Mutations in a minibinder for an RCK N-terminal domain

An isoleucine near the end of a helix is the landmark of this site on the target, an RCK N-terminal domain-containing protein from Bacteroidota. A 92-residue minibinder lays its β-strands across it. Every structure and binding outcome described here is computed, not measured.

Target: MKKFEILLVVKSTAPVIEKLKNHNNINIHLANDEEQAIDQMSARNIDIIVYEGSADFSLRNKLKSLKTILRPDAEIVEYDERNLNALPDDLKMAMEKINSKYDGMPKFFEGPELD

Starting binder: MSKKFKLVAVIPRSQGVTVRAYYDKENNEIALIAIKGGKIVAAIRLKLKNGKIVGVLDVIEEPEEYSEEELLELFEKQQEEDLKRRKEEEEQ

Predicted complex (target, then binder):
């Protein structure tokens, strides 16, 4: 079974971690600041980056730029602490988006990935 | 043309993204500018320590509004402000 690599950016132990722990199709990697997020994105093929939508504007901007530069294939999922029950469905949608990119791509167009 | 940031790598990425890496030897910093479809889509300035990226020093919010040269000049300006602030803190 192929597992998705999730980078969860949180400042502290939070209910969001407990929401995600029992899912068999994901591996959760934690970061509590941009340095740890850089470490995780550099060391692992991160599929989904998860952080709170109301997080500090500076941190959110850094994570979006880092995603574009380090892991352009990754998807971003923002969550709301006041509505954590939506997060599993949002993750499922992100996973389906990732899978559909590869399932629908013709194999015979395997030219250079870059300009 | 930037006096400090020199192009040291052009890094192909997926999704049609190309990353141009500039190194500032004097301050030991890296600037990364990502280009997709001929447009600049990200620009950041990174702190190095022992050859490892340890932090993001600067992020340009709307990088597509600038040329690559303008982005590097903005980064140099921010470097000068950072250095001035650090020297003032050391005099405390």
């Amino acid at each position: 079974m192929k597992k998705f690599e999730i980078l969860l950016v949180v400042k502290s132990t939070a209910p969001v971690i407990e929401k995600l722990k029992n899912h068999n199709n994901i591996n959760i990697h934690l970061a509590n600041d941009e340095e740890q997020a850089i470490d995780q994105m550099s060391a692992r093929n991160i599929d989904i980056i998860v952080y709170e939508g109301s997080a500090d504007f500076s941190l959110r901007n850094k994570l979006k730029s880092l995603k574009t530069i380090l892991r352009p294939d990754a998807e971003i999922v923002e969550y709301d602490e006041r509505n954590l029950n939506a997060l599993p469905d949002d993750l499922k949608m992100a996973m389906e988006k990732i899978n559909s990119k590869y399932d629908g791509m013709p194999k015979f167009f395997e030219g250079p990935e870059l300009d | 043309m930037s006096k400090k940031f020199k192009l040291v790598a052009v890094i192909p990425r997926s999704q049609g993204v190309t990353v141009r890496a500039y190194y500032d030897k004097e301050n030991n910093e890296i600037a990364l500018i990502a280009i997709k479809g001929g447009k600049i889509v990200a620009a950041i300035r990174l702190k190095l320590k022992n050859g490892k990226i340890v932090g993001v020093l600067d992020v340009i919010e709307e990088p597509e509004e600038y040329s690559e040269e303008e982005l590097l000049e903005l980064f140099e300006k921010q470097q000068e402000e950072d250095l001035k602030r650090r020297k003032e803190e050391e005099e405390q």

At the start, binder Val19, Leu32, Ala42 and Ile44 surround that isoleucine, target Ile69. Binder Ser14 and Gln15 meet the target's Pro72–Asp73 loop, while Val59 and Glu61 lie farther back along the helix. All mutations are in the binder. Each variant is made from and compared with the baseline, the best design so far.

With tryptophan in place of Ile11, the binder is predicted to bind far less avidly, and no reliable complex emerges. Ile11, in the first strand, has no steady contact with the target, so the contacts offer no explanation. The large ring may disturb the binder's own packing.

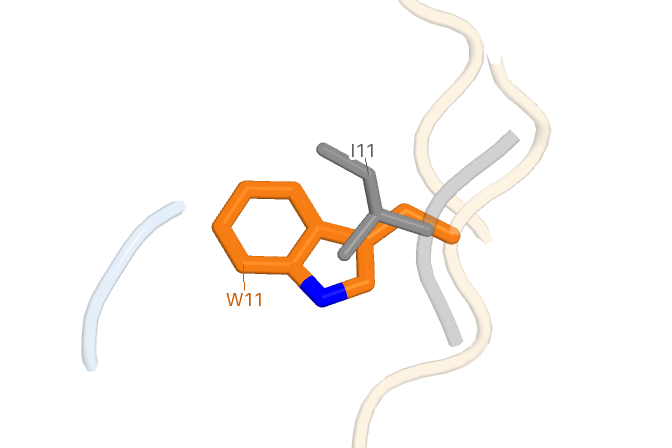
Tryptophan in place of Ile11, with the old side chain gray and the new one orange; target residues, blue in these views, are too distant to appear. The close-ups each come from a single predicted structure, whose polar contacts are dashed; a bond that most other predictions lack is treated as absent in the text.

Leucine in place of Glu61 gives a binder modelled as tighter than the baseline. In this loop, glutamate packs against target Phe57 and hydrogen-bonds to target Asn61. Leucine gives up the bond and packs against both, suggesting that a nonpolar neighbour suits the aromatic ring better than a charge does. Leu61 joins the baseline.

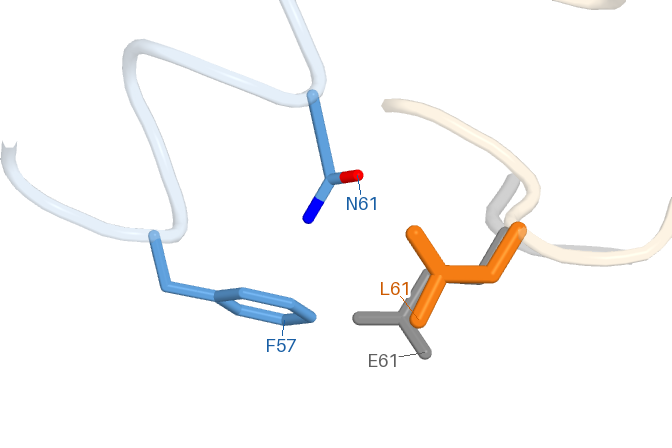
Leucine in place of Glu61, beside target Phe57 and Asn61.

For asparagine in place of Gln15, proline in place of Ala42 and isoleucine in place of Val59, the prediction is a large loss of affinity. The variant has no convincing placement. In the baseline, Gln15 contacts target Pro72 and Asp73, Ala42 rests on target Ser65, Thr68 and Ile69, and Val59 on target Asn61 and Lys62. Proline lacks the backbone NH used in strand pairing, making it a suspect, but the three effects cannot be separated.

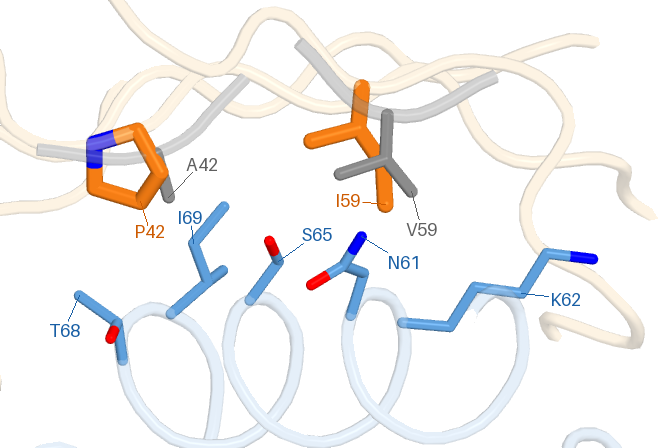
Proline in place of Ala42 and isoleucine in place of Val59, with target Asn61, Lys62, Ser65, Thr68 and Ile69.

With glutamate in place of Gln15, isoleucine in place of Val59 and phenylalanine in place of Leu61, the binder is expected to bind less avidly. Glu15 still packs on target Pro72 and Asp73 but loses the hydrogen bond to the latter, whose negative charge may repel it. Binder Ser14 shifts its own bond to that aspartate's backbone. Ile59 keeps target Asn61 but loses Lys62, and Phe61 has the same partners as leucine. No single mutation can be blamed, and none is kept.

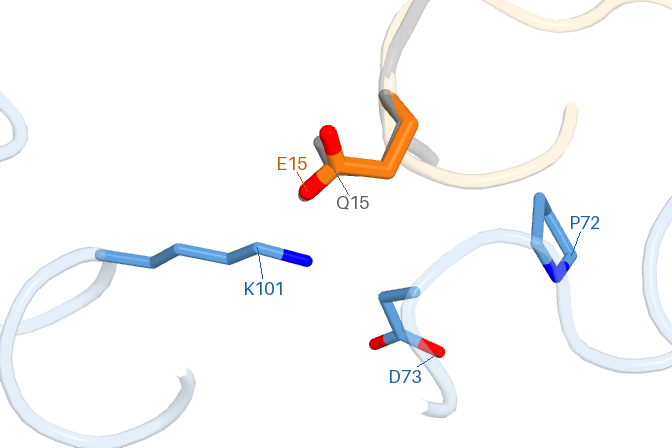
Glutamate in place of Gln15, near target Pro72, Asp73 and Lys101.

Glutamine in place of Arg13, lysine in place of Val41 and threonine in place of Ala43 together yield a tighter binder in the model. Gln13 keeps arginine's hydrogen bond to the backbone of target Ile69, though not its packing on Pro72. Lys41, like valine, only grazes target Thr68. Position 43, previously without a steady contact, gains a backbone hydrogen bond to target Ser65.

Nearby, binder Ile44 picks up target Leu66, and binder Val59 loses target Asn61. Binder Val56 leaves target Leu66, packs on Glu34 and moves its backbone bond from Glu34 to Glu35. The sheet may be seating differently, but the credit cannot be divided. All three mutations enter the baseline.

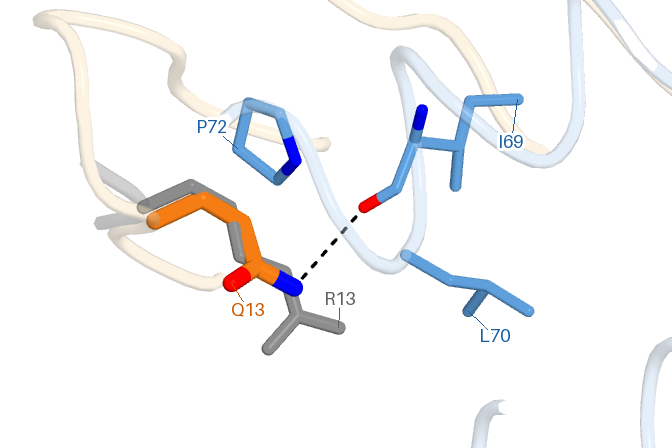
Glutamine in place of Arg13, with target Ile69, Leu70 and Pro72.

Leucine in place of Ala42 probably brings a large loss in predicted affinity, leaving no dependable bound pose. Alanine's methyl group, on the fourth strand, fits against target Ser65, Thr68 and Ile69. The sheet apparently lies too close to the helix here to admit a longer side chain.

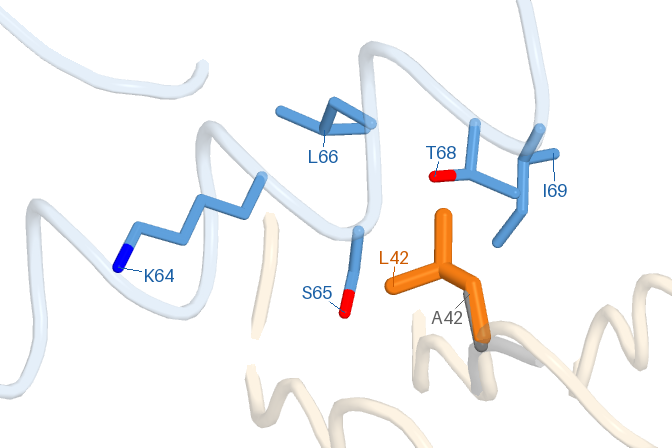
Leucine in place of Ala42, laid onto the baseline pose, with target Lys64, Ser65, Leu66, Thr68 and Ile69.

With glutamate in place of Gln13, computed binding is far weaker and the binder's position becomes uncertain. Glutamine, like arginine before it, hydrogen-bonds to the backbone of target Ile69. Both can donate to a carbonyl oxygen, whereas charged glutamate cannot. Since glutamate and glutamine are nearly the same size, the missing donor or the added charge is the likely cause.

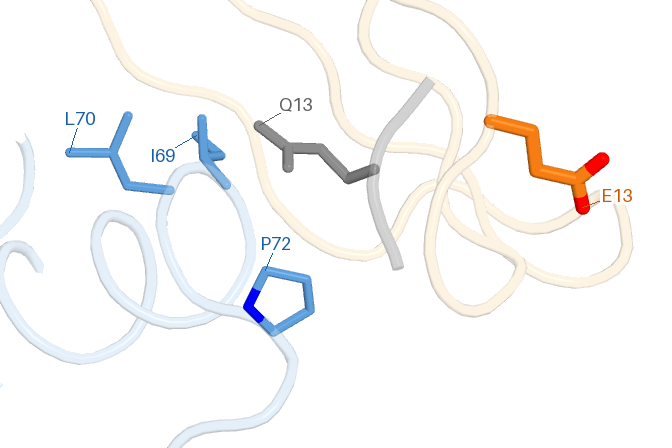
Glutamate in place of Gln13, laid onto the baseline pose, with target Ile69, Leu70 and Pro72.

Isoleucine in place of Val17, methionine in place of Leu32 and valine in place of Ala34 make a binder predicted to be much looser, without a credible docking. In the baseline, Leu32 packs on target Ile69, Val17 brushes target Thr68 and Pro72, and Ala34 lightly meets target Thr68 and Ile69. Longer or bulkier side chains may crowd this patch, although no one mutation is isolated.

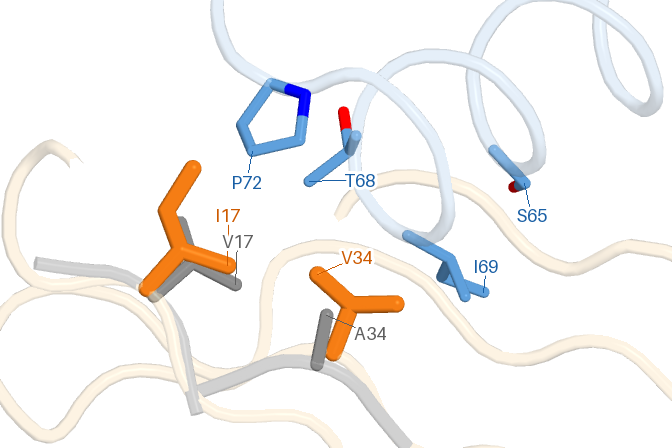
Isoleucine in place of Val17 and valine in place of Ala34, laid onto the baseline pose, with target Ser65, Thr68, Ile69 and Pro72.

For phenylalanine in place of Leu57, the model points to a gain in affinity. Either residue makes only glancing contact with target Lys62, so the effect looks indirect, perhaps through the shape of this binder loop. Neighbouring Asp58 gains a hydrogen bond to target Ser58 and a salt bridge with target Lys62, and binder Ala34 now packs on target Ile69. Binder Thr43 and Val56 lose their backbone bonds to target Ser65 and Glu35, respectively. Phe57 is carried forward.

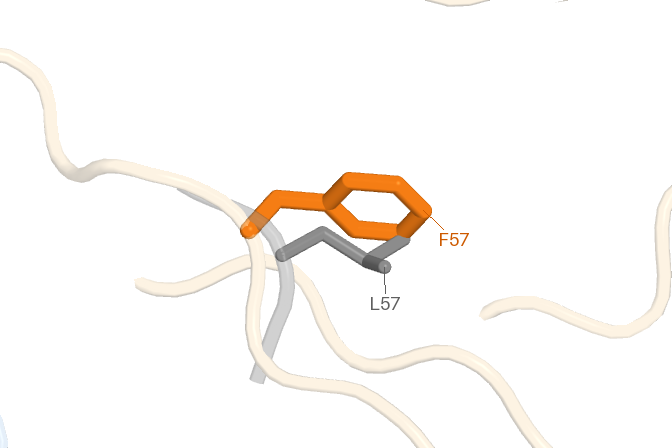
Phenylalanine in place of Leu57, with no target residue near enough to draw.

With glutamate in place of Lys39, the binder is expected to bind far less avidly. Lys39, on the fourth strand, has no steady target contact. The variant docks differently, with Glu39 just reaching target Glu34. The charge reversal may be unwelcome near the target's acidic residues, but no lost contact of the lysine explains the result.

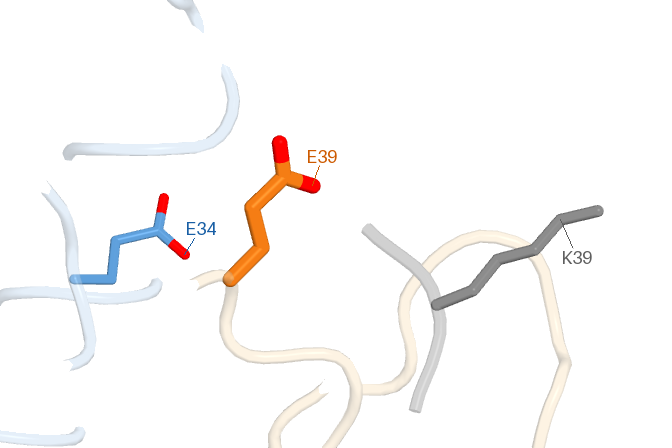
Glutamate in place of Lys39, with the baseline laid onto the variant's pose and target Glu34 drawn.

Glutamate in place of Gly55 leaves the binder about as tight as the baseline in the prediction. Both residues only skim target Glu35 from the fifth strand, perhaps too lightly for the like charges to matter. Glycine stays.

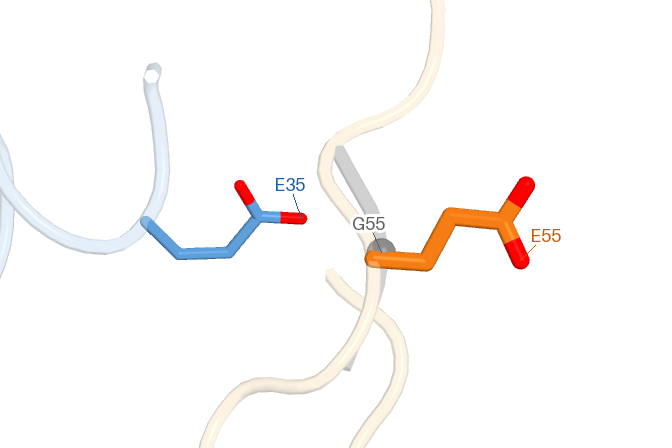
Glutamate in place of Gly55, near target Glu35.

Serine in place of Met1 probably makes no real difference to modelled affinity. Neither residue at the chain's tip holds a steady contact with the target, and the baseline stands.

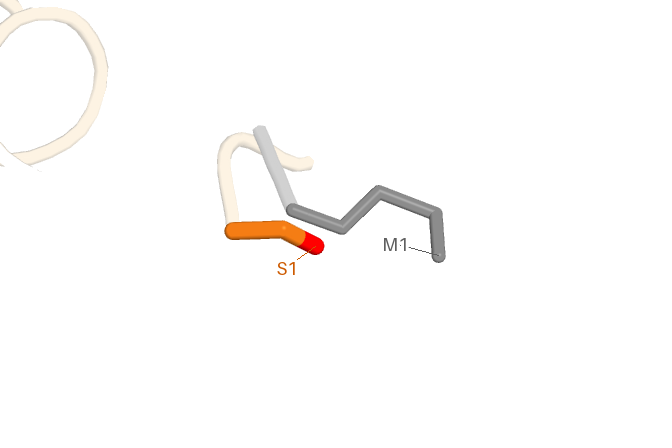
Serine in place of Met1, with no target residue in range.

With isoleucine in place of Thr18, the binder is predicted to bind much as before. Both are β-branched residues suited to this second strand, and neither steadily engages the target. Threonine is retained.

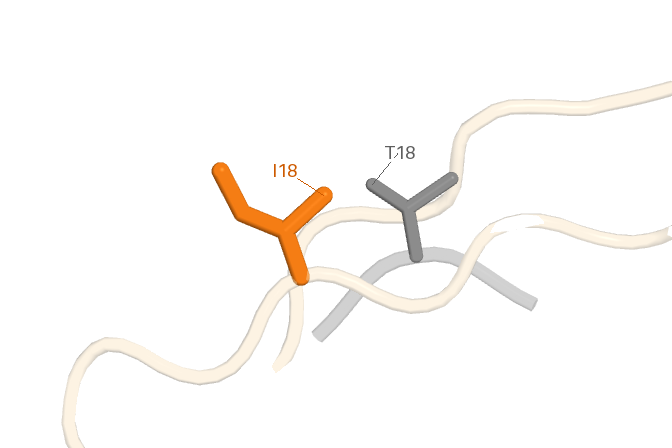
Isoleucine in place of Thr18, with no target residue close enough to show.

Phenylalanine in place of Gly55 produces a binder computed to be as tight as the baseline. The ring makes only marginal contact with target Glu35, as glycine and glutamate do. This position seems to have room but little to grip, and the mutation is dropped.

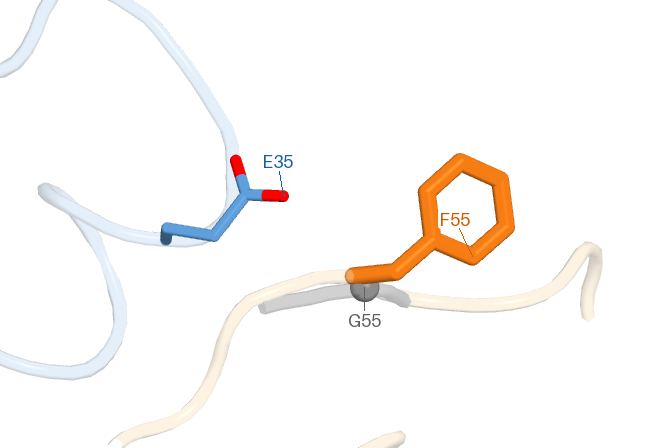
Phenylalanine in place of Gly55, near target Glu35.

For alanine in place of Gln15, the expectation is little change in affinity. Alanine keeps the packing on target Pro72 but loses both the packing and the hydrogen bond with Asp73. Those contacts evidently add little, so losing that bond is unlikely by itself to explain the earlier Glu15 variant. Glutamine remains.

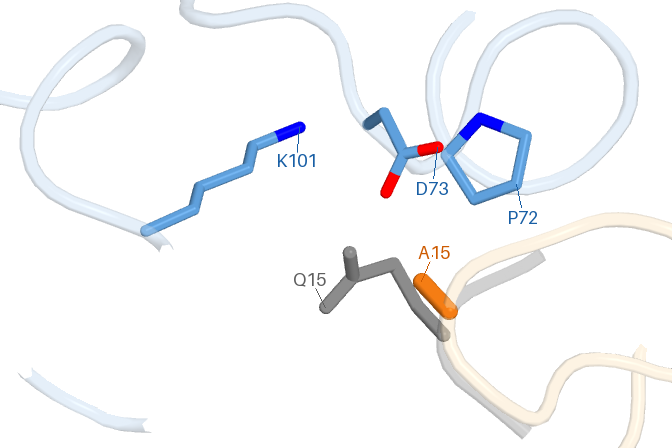
Alanine in place of Gln15, near target Pro72, Asp73 and Lys101.

With arginine in place of Lys4, glutamate in place of Gly55 and lysine in place of Glu88, predicted binding is about unchanged. Position 4, in a loop, and position 88, in the binder's helix, lack steady target contacts before and after. Glu55 again just grazes target Glu35. None is adopted.

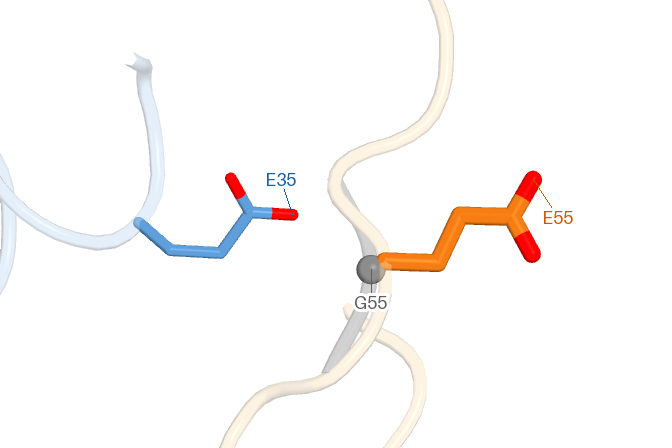
Glutamate in place of Gly55, with target Glu35.

Histidine in place of Ala34 gives a far looser binder in the model, with no trustworthy complex. Ala34, on the third strand, packs against target Ile69, and an imidazole ring is probably too bulky and polar for that space. Limited room would also fit the earlier variant containing Val34.

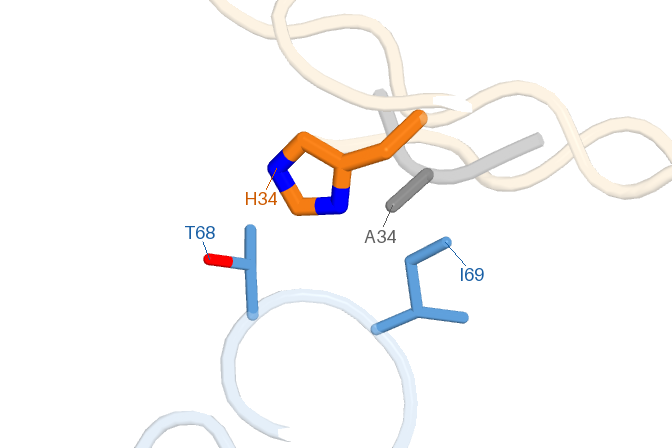
Histidine in place of Ala34, with target Thr68 and Ile69.

The best design overall carries Gln13, Lys41, Thr43, Phe57 and Leu61. It is predicted to bind far better than the starting binder, and its interface is modelled with confidence.

Final binder: MSKKFKLVAVIPQSQGVTVRAYYDKENNEIALIAIKGGKIKATIRLKLKNGKIVGVFDVILEPEEYSEEELLELFEKQQEEDLKRRKEEEEQ

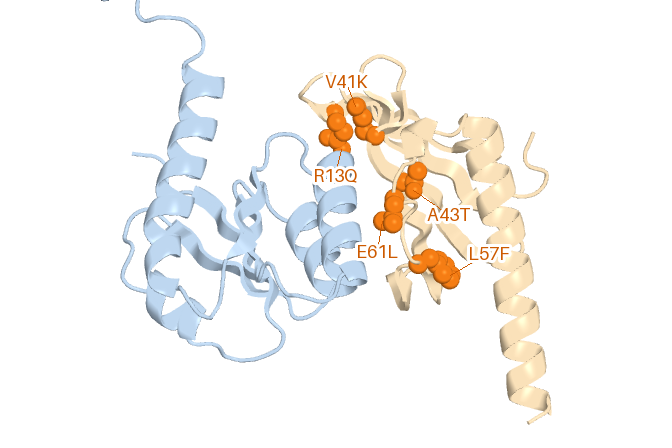
The final complex, with the target pale blue, the binder pale orange and side chains that differ from the start as orange spheres.

The predictions favor a close, nonpolar fit around target Ile69, supplied by binder Val19, Leu32, Ala34, Ala42 and Ile44, with alanine at 34 and 42. They also favor a hydrogen-bond donor at binder position 13 for the backbone of target Ile69. Beside it, binder Ser14 bonds to target Asp73, and position 15 accepts glutamine or alanine against target Pro72.

At the other end of the site, the models prefer leucine to glutamate at binder position 61, against target Phe57. They prefer phenylalanine at binder 57, with Asp58 reaching target Ser58 and Lys62. Binder Ile53, Val56 and Val59 add nonpolar packing on target Ile38, Glu34, Glu35, Asn61 and Lys62. Binder positions 1, 18 and 55 tolerate the mutations tried without benefit. What the predictions disfavor is bulk at binder positions 34 and 42, tryptophan at 11, and glutamate at 13 or 39.